A nanobody and its variants against a GIY-YIG nuclease family protein

The starting design was a 120-residue nanobody that sat with all three CDR loops against a GIY-YIG nuclease family protein from Bacteroidota. Every structure and binding outcome described here was computed rather than measured.

Target sequence: MSYKVFVLYSHLHDRLFVGYTTSLTDYMITMNVMESDNPLYEFRPWTLIHMELFVAEEEALIRDGFLKQEIGQNYIRREVLPMFDFGS

Starting nanobody: QLQLVESGGGLVQPGGSLRLSCEASGFKFSLAWMGWYRQAPGKQRELVAYITLLNMTLYADSVKGRFTISRDNAKNTVYLQMNSLRPEDTAIYYCAKLRITSDGLVPSYWGKGTPVTVSS

A model of the two together, with the target as the first chain:
């Protein structure tokens, strides 16, 4: 079983979401078909922009926590996000 | 109106089997992640298993190989087949609808629970 630490981006609202899961495909679908009473609903569509694989859950949790902090968020915006073009 | 109704609990001898059912209504069941949790007396409620919309499953280590979670989208029902039951499995079993939040995947709605007692 591998854990995937991932980053989603809402290009219409310029928002990041960091999480981890063993079931990324299910997670991606759920993020984009969630019910309208979920606070994350308004930021759809969510696009996967980054993923890292871990064997140990503890390693995934540490990385998830780092990417959720301001330093990690700034890293994503500087190094990951510019590789994507969402058009106009 | 959202409802989760558990059934199938009862008294069973060690080594026995039970099948729990949870009928759901009031939401799009086929798109939901569903879970079974349990709470023994004096303990915190703990995850037993969950199943995703694409039928991927996750089990607590204490039940792997003995319990099987499944779903039937035509009947809006999630099941927990419990085999090789032990006295340690004694608890109230709760069905839950899961949802993704900024804090991750968490239970968003609970059923009333169905009690399971495993004793000789």
């Amino acid at each position: 079983m591998s854990y995937k630490v991932f980053v989603l981006y809402s290009h219409l609202h310029d928002r990041l979401f960091v999480g981890y899961t063993t079931s990324l495909t299910d997670y991606m679908i759920t993020m984009n078909v969630m019910e309208s009473d979920n606070p994350l609903y308004e930021f759809r569509p969510w696009t996967l922009i980054h993923m890292e694989l871990f064997v140990a859950e503890e390693e995934a949790l540490i990385r998830d926590g780092f990417l959720k902090q301001e330093i990690g968020q700034n890293y994503i915006r500087r190094e990951v996000l510019p590789m994507f073009d969402f058009g106009s | 109106q959202l409802q989760l109704v558990e059934s199938g609990g009862g008294l069973v001898q060690p080594g026995g089997s039970l099948r729990l059912s949870c009928e759901a209504s009031g939401f799009k069941f086929s798109l939901a992640w569903m879970g079974w949790y349990r709470q023994a007396p004096g303990k915190q409620r703990e995850l037993v298993a969950y199943i995703t919309l694409l039928n991927m499953t996750l089990y607590a280590d204490s039940v792997k190989g003995r319990f099987t979670i499944s779903r039937d989208n035509a009947k809006n029902t999630v099941y927990l087949q419990m085999n090789s039951l032990r006295p340690e499995d004694t608890a109230i079993y709760y069905c839950a609808k899961l949802r993704i939040t900024s804090d991750g995947l968490v239970p968003s709605y609970w059923g009333k629970g169905t009690p399971v007692t495993v004793s000789s």

Residues are numbered sequentially along each chain, not by an antibody scheme. In CDR1, Trp33 rested on the target's helical Asp26 and Tyr27 and hydrogen-bonded to its Thr30. In CDR2, Thr52 and the backbones of Leu53 and Leu54 hydrogen-bonded to target Asp26. In CDR3, Lys97 formed a salt bridge with target Glu35, while Ile100 lay against target Tyr27, Thr30 and Met31 and made a backbone hydrogen bond with target Asn38. Each step changed the parent, meaning the best design so far.

The first step was Phe27→Asn, at a CDR1 residue that grazed target Glu35. The variant was predicted to be a far worse binder than the parent. It could not be placed confidently on the target. So faint a contact does not explain the loss; perhaps the ring supported the loop's shape.

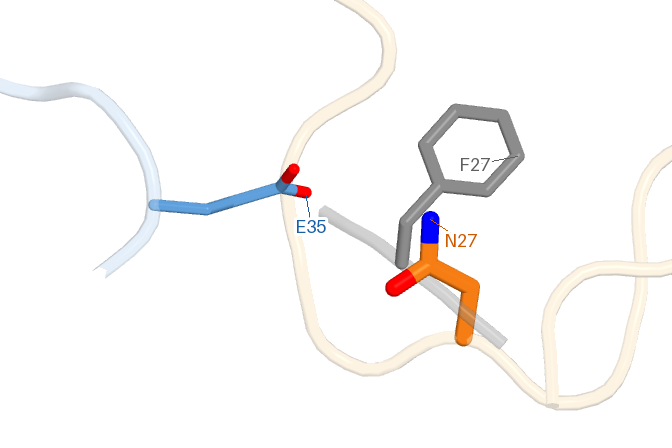
Phe27→Asn laid onto the parent's pose, with the old side chain gray, the new one orange and target Glu35 blue. In every panel, a dashed line is a polar contact in that particular model; the description keeps to bonds found in a majority of the models.

Trp33→Arg replaced the ring that met target Asp26, Tyr27 and Thr30. Predicted affinity fell sharply, and no reliable pose emerged. Although arginine could in principle pair with aspartate, it probably could not replace tryptophan's broad, rigid face against the helix.

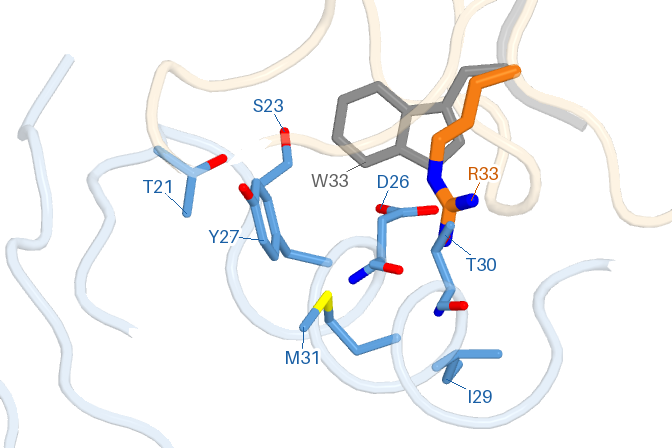
Trp33→Arg laid onto the parent's pose, near target Asp26, Tyr27 and Thr30.

Ser102→Trp changed a CDR3 residue that only brushed target Phe17 and Leu40. It made the nanobody a far better predicted binder, and this variant became the parent. The tryptophan lay against target Arg15, Phe17, Leu40, Phe43 and Trp46. Covering this largely hydrophobic patch apparently far outweighed the accompanying loss of Leu53's backbone hydrogen bond to target Asp26.

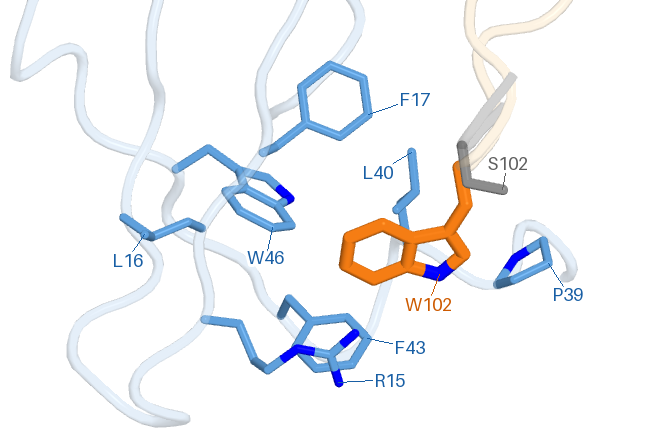
Ser102→Trp among target Arg15, Phe17, Leu40, Phe43 and Trp46.

Tyr50→Phe/Leu53→Tyr altered CDR2, where Tyr50 skimmed target Thr22 and Leu53 leaned on target Asp26. The variant was predicted to underperform the parent badly and had no dependable pose. A ring at position 53 may have crowded the helix, but the two changes were not separated.

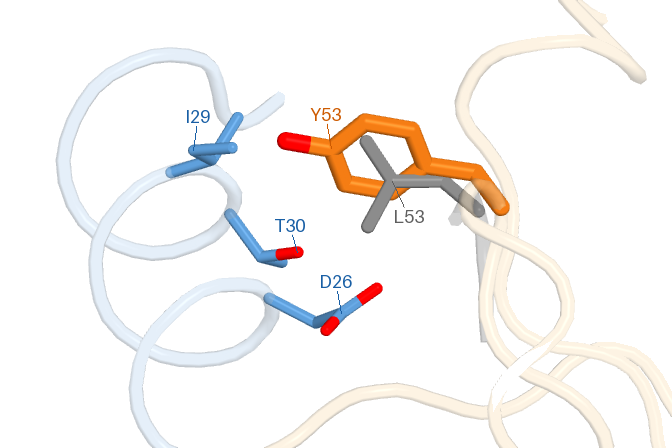
Leu53→Tyr laid onto the parent's pose, near target Asp26, Ile29 and Thr30.

Gly104→Lys added a long, charged side chain where CDR3 lightly touched target Tyr27. The variant was a worse predicted binder than the parent. The lysine found no stable partner, although Leu53 regained its backbone bond, Ile100 reached target Phe17, and Asp103 made a backbone hydrogen bond with target Lys68. These gains do not explain the decline; the loop may have needed glycine's flexibility.

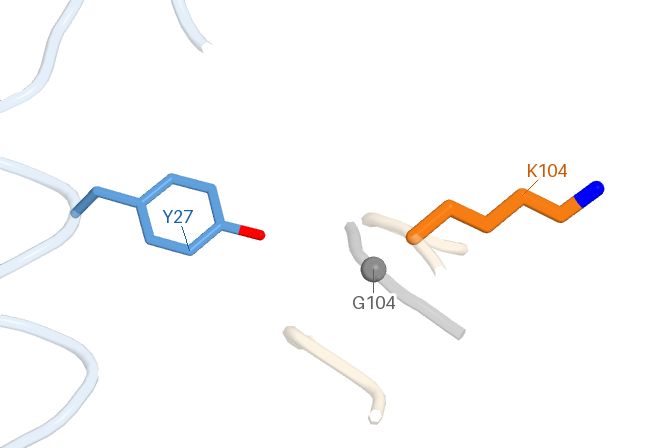
Gly104→Lys beside target Tyr27.

Trp33→Arg was then tried on the parent carrying Trp102, again removing the ring from target Asp26, Tyr27 and Thr30. Modelled affinity dropped steeply, leaving the pose uncertain. The added CDR3 packing evidently could not compensate.

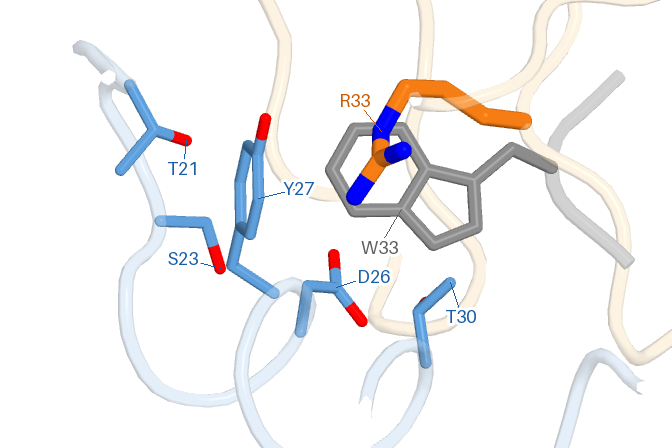
Trp33→Arg near target Ser23, Asp26, Tyr27 and Thr30.

Leu53→Lys put a positive charge in place of the leucine resting on target Asp26. It made the nanobody a much poorer predicted binder, with no trustworthy placement. A nearby opposite charge does not guarantee a salt bridge, and leucine's nonpolar shape probably mattered more.

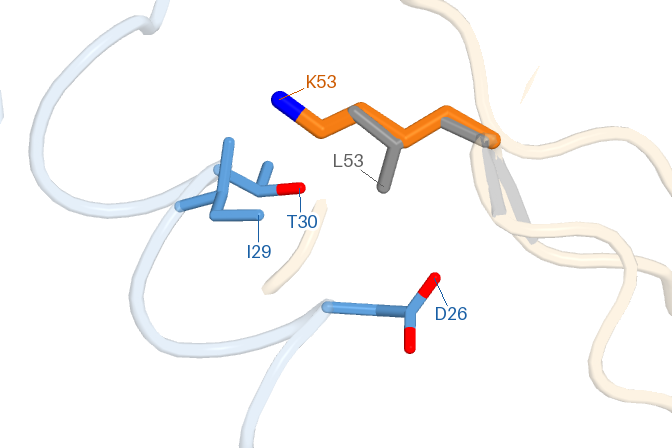
Leu53→Lys laid onto the parent's pose, near target Asp26, Ile29 and Thr30.

Leu53→Asp/Leu58→Glu replaced one leucine lying against target Asp26 and another grazing target Thr22. The variant was predicted to fall far short of the parent, and its pose was unresolved. Repulsion from target Asp26 is plausible, though neither change can be blamed alone.

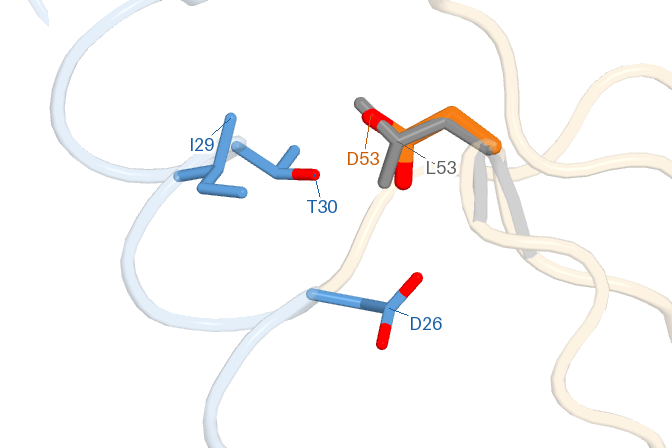
Leu53→Asp laid onto the parent's pose, near target Asp26, Ile29 and Thr30.

Met56→Ile changed a CDR2 residue that rested on target Ser23. The variant was computed to be a worse binder than the parent. Isoleucine met the same serine, so the contacts offer no explanation; its branched shape may have fitted less comfortably.

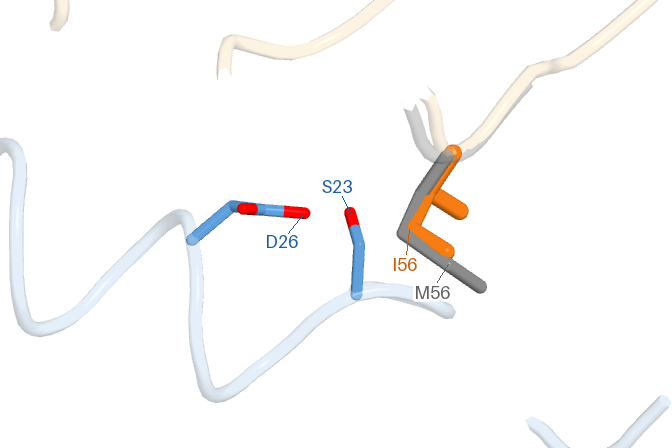
Met56→Ile beside target Ser23 and Asp26.

Ile100→Pro changed the CDR3 residue lying on target Tyr27, Thr30 and Met31. Predicted affinity rose, and the change was carried forward. Proline sat against target Thr30 and Met34 and kept the backbone bond with target Asn38, while the binder's Leu105 gained packing and a backbone hydrogen bond with target Tyr27. Proline restricts the backbone and may have held the loop in a shape suited to the helix.

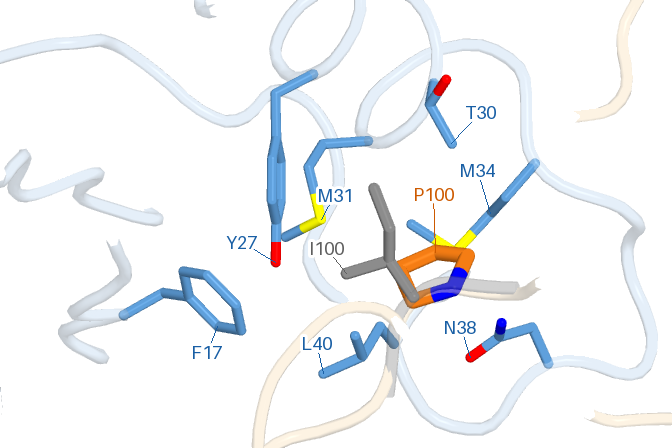
Ile100→Pro among target Tyr27, Thr30, Met31, Met34 and Asn38.

Phe27→Arg/Met56→Asn replaced two marginal contacts, Phe27 with target Glu35 and Met56 with target Ser23 and Asp26. The variant was predicted to roughly match the parent and was not kept. Arg27 lay against target Glu35 in a salt bridge, and Asn56 hydrogen-bonded to target Asp26. These bonds may only have repaid the cost of displacing water, or one change may have offset the other.

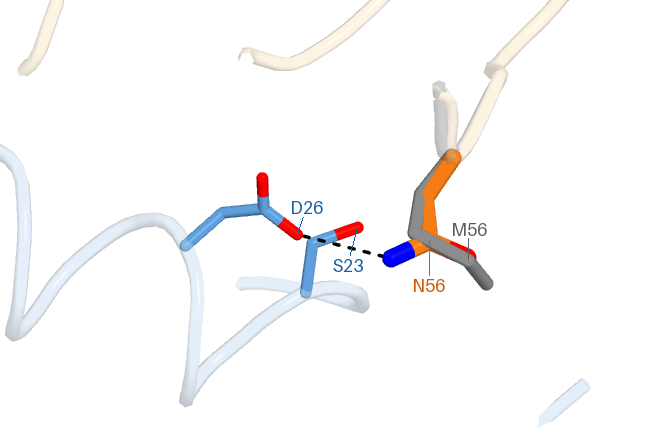
Met56→Asn beside target Ser23 and Asp26.

Pro100→Leu/Trp102→Val replaced the proline on target Thr30 and Met34 and the tryptophan on the patch around target Phe17. The variant was a far worse predicted binder than the parent and lacked a reliable pose. Valine is probably too small to span that patch, and leucine would relax the loop, but their separate effects are unknown.

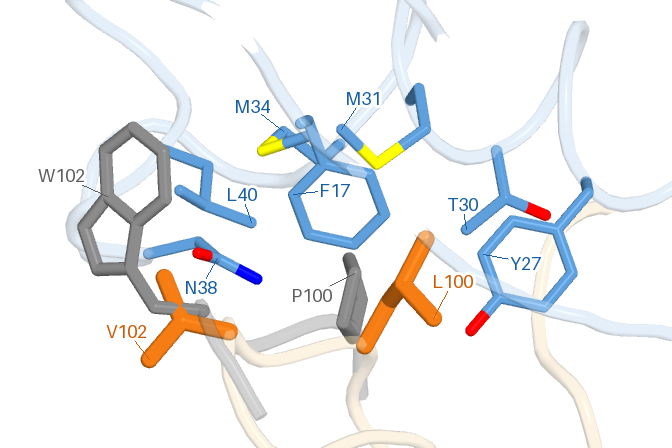
Pro100→Leu/Trp102→Val near target Phe17, Thr30, Met34 and Leu40.

Phe27→Asn was tried on the current parent, where the ring still just reached target Glu35. Computed affinity fell steeply, and no clear pose emerged. Since arginine had been tolerated here alongside Asn56, the position may need a large side chain more than an aromatic one.

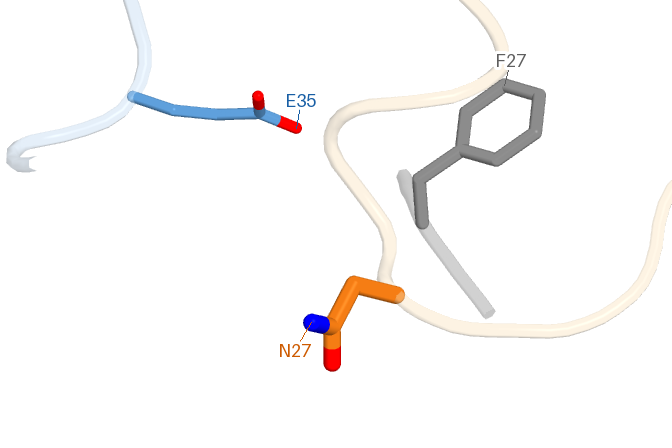
Phe27→Asn laid onto the parent's pose, beside target Glu35.

Thr52→Tyr enlarged a residue that both touched and hydrogen-bonded to target Asp26. It made the nanobody a far poorer predicted binder, which could not be placed with confidence. Tyrosine also has a hydroxyl, but probably held it too far out while crowding the helix.

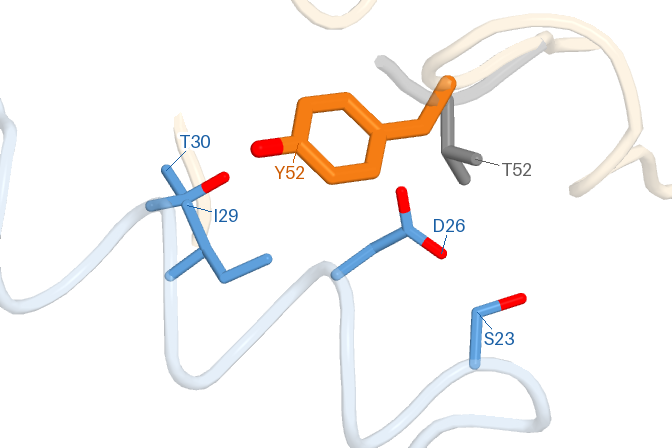
Thr52→Tyr laid onto the parent's pose, near target Ser23, Asp26, Ile29 and Thr30.

Met56→Asn/Arg99→Trp changed the methionine skimming target Ser23 and Asp26 and a CDR3 arginine brushing target Asn38 and Pro39. The variant was predicted to outbind the parent, and both changes were kept. Asn56 hydrogen-bonded to target Asp26, and Trp99 lay along the target loop at Asp37, Asn38 and Pro39. Aromatic rings pack well against proline, which may have helped, but neither change was tested alone.

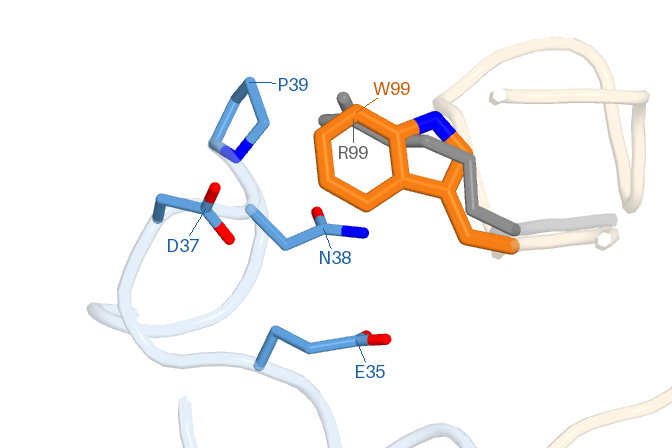
Arg99→Trp beside target Glu35, Asp37, Asn38 and Pro39.

Trp33→Arg was applied to this new parent, whose tryptophan still met target Asp26, Tyr27 and Thr30. The variant was a worse predicted binder, though the drop was smaller than before. Arginine only grazed target Asp26, and Leu105 lost its backbone bond with target Tyr27, while Leu54 reached target Thr25 and Asn56 hydrogen-bonded to target Ser23. The broader interface may have cushioned the loss of the ring.

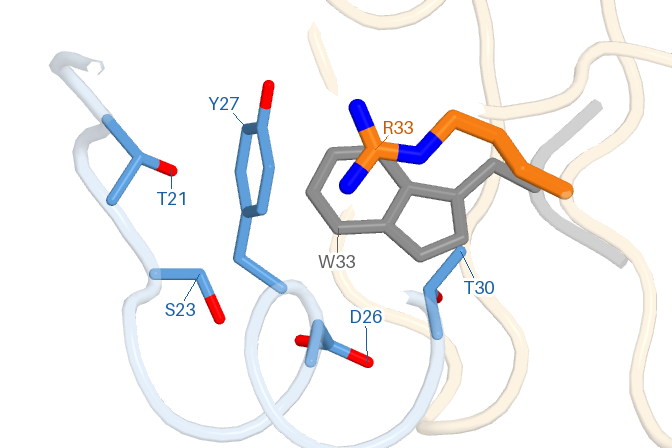
Trp33→Arg near target Ser23, Asp26, Tyr27 and Thr30.

Tyr50→Asn shortened a side chain in faint contact with target Thr21 and Thr22. Predicted affinity held about steady, and the parent was retained. Asparagine made no lasting contact with the target, suggesting that the tyrosine had contributed little.

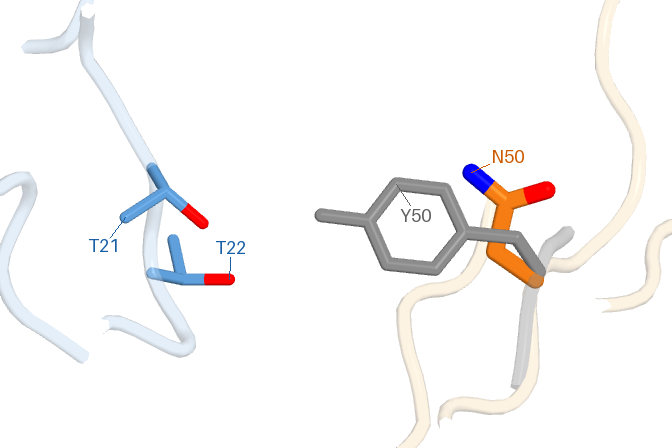
Tyr50→Asn beside target Thr21 and Thr22.

Leu53→Lys was tried with the leucine now resting on both Asp26 and Ile29 of the target. It made the nanobody a much poorer predicted binder, without a dependable pose. As before, a flexible, charged side chain seemed ill suited to this face of the helix.

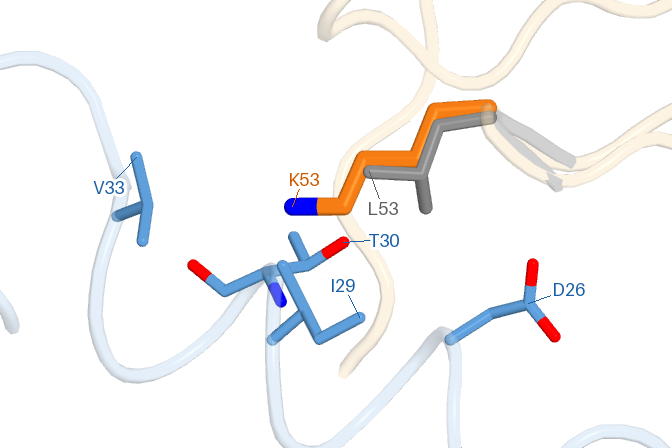
Leu53→Lys laid onto the parent's pose, near target Asp26, Ile29, Thr30 and Val33.

The best design overall carried Met56→Asn/Arg99→Trp/Ile100→Pro/Ser102→Trp. It was predicted to bind far better than the starting design, and its interface was modelled with confidence.

Final nanobody: QLQLVESGGGLVQPGGSLRLSCEASGFKFSLAWMGWYRQAPGKQRELVAYITLLNNTLYADSVKGRFTISRDNAKNTVYLQMNSLRPEDTAIYYCAKLWPTWDGLVPSYWGKGTPVTVSS

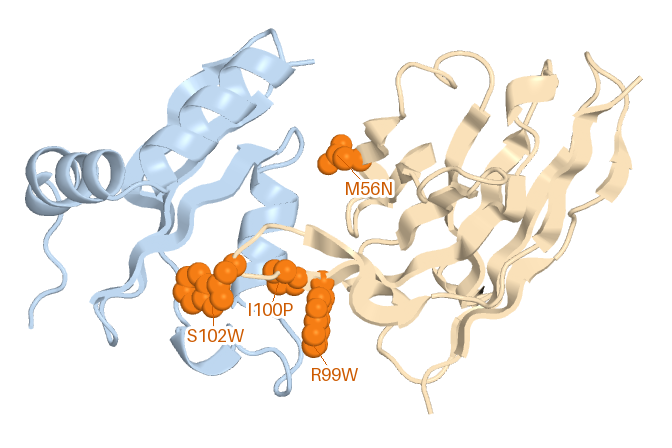
The final complex, with the target pale blue, the binder pale orange and the side chains that differ from the start as orange spheres.

Against this target, the predictions favor a CDR3 with a large aromatic side chain at position 102, covering target Phe17, Leu40, Phe43 and Trp46, and a proline at 100 against the helix. Lys97 pairing with target Glu35 and Leu105 lying on target Tyr27 add to that loop's contacts. Tryptophan at 99 and asparagine at 56 are favored as a pair. Around target Asp26, the preferred binder residues are a broad tryptophan at 33, a small hydrogen-bonding threonine at 52 and a nonpolar leucine at 53, with the backbone of Leu54 supplying a further hydrogen bond.

The predictions argue against arginine at binder position 33, a bulky ring at 52, charge at 53, isoleucine at 56, lysine at 104, and replacing Pro100 and Trp102 together. They also advise against assuming that a lightly touching residue is free to change: asparagine was tolerated at binder position 50, but at 27 it brought a large predicted loss.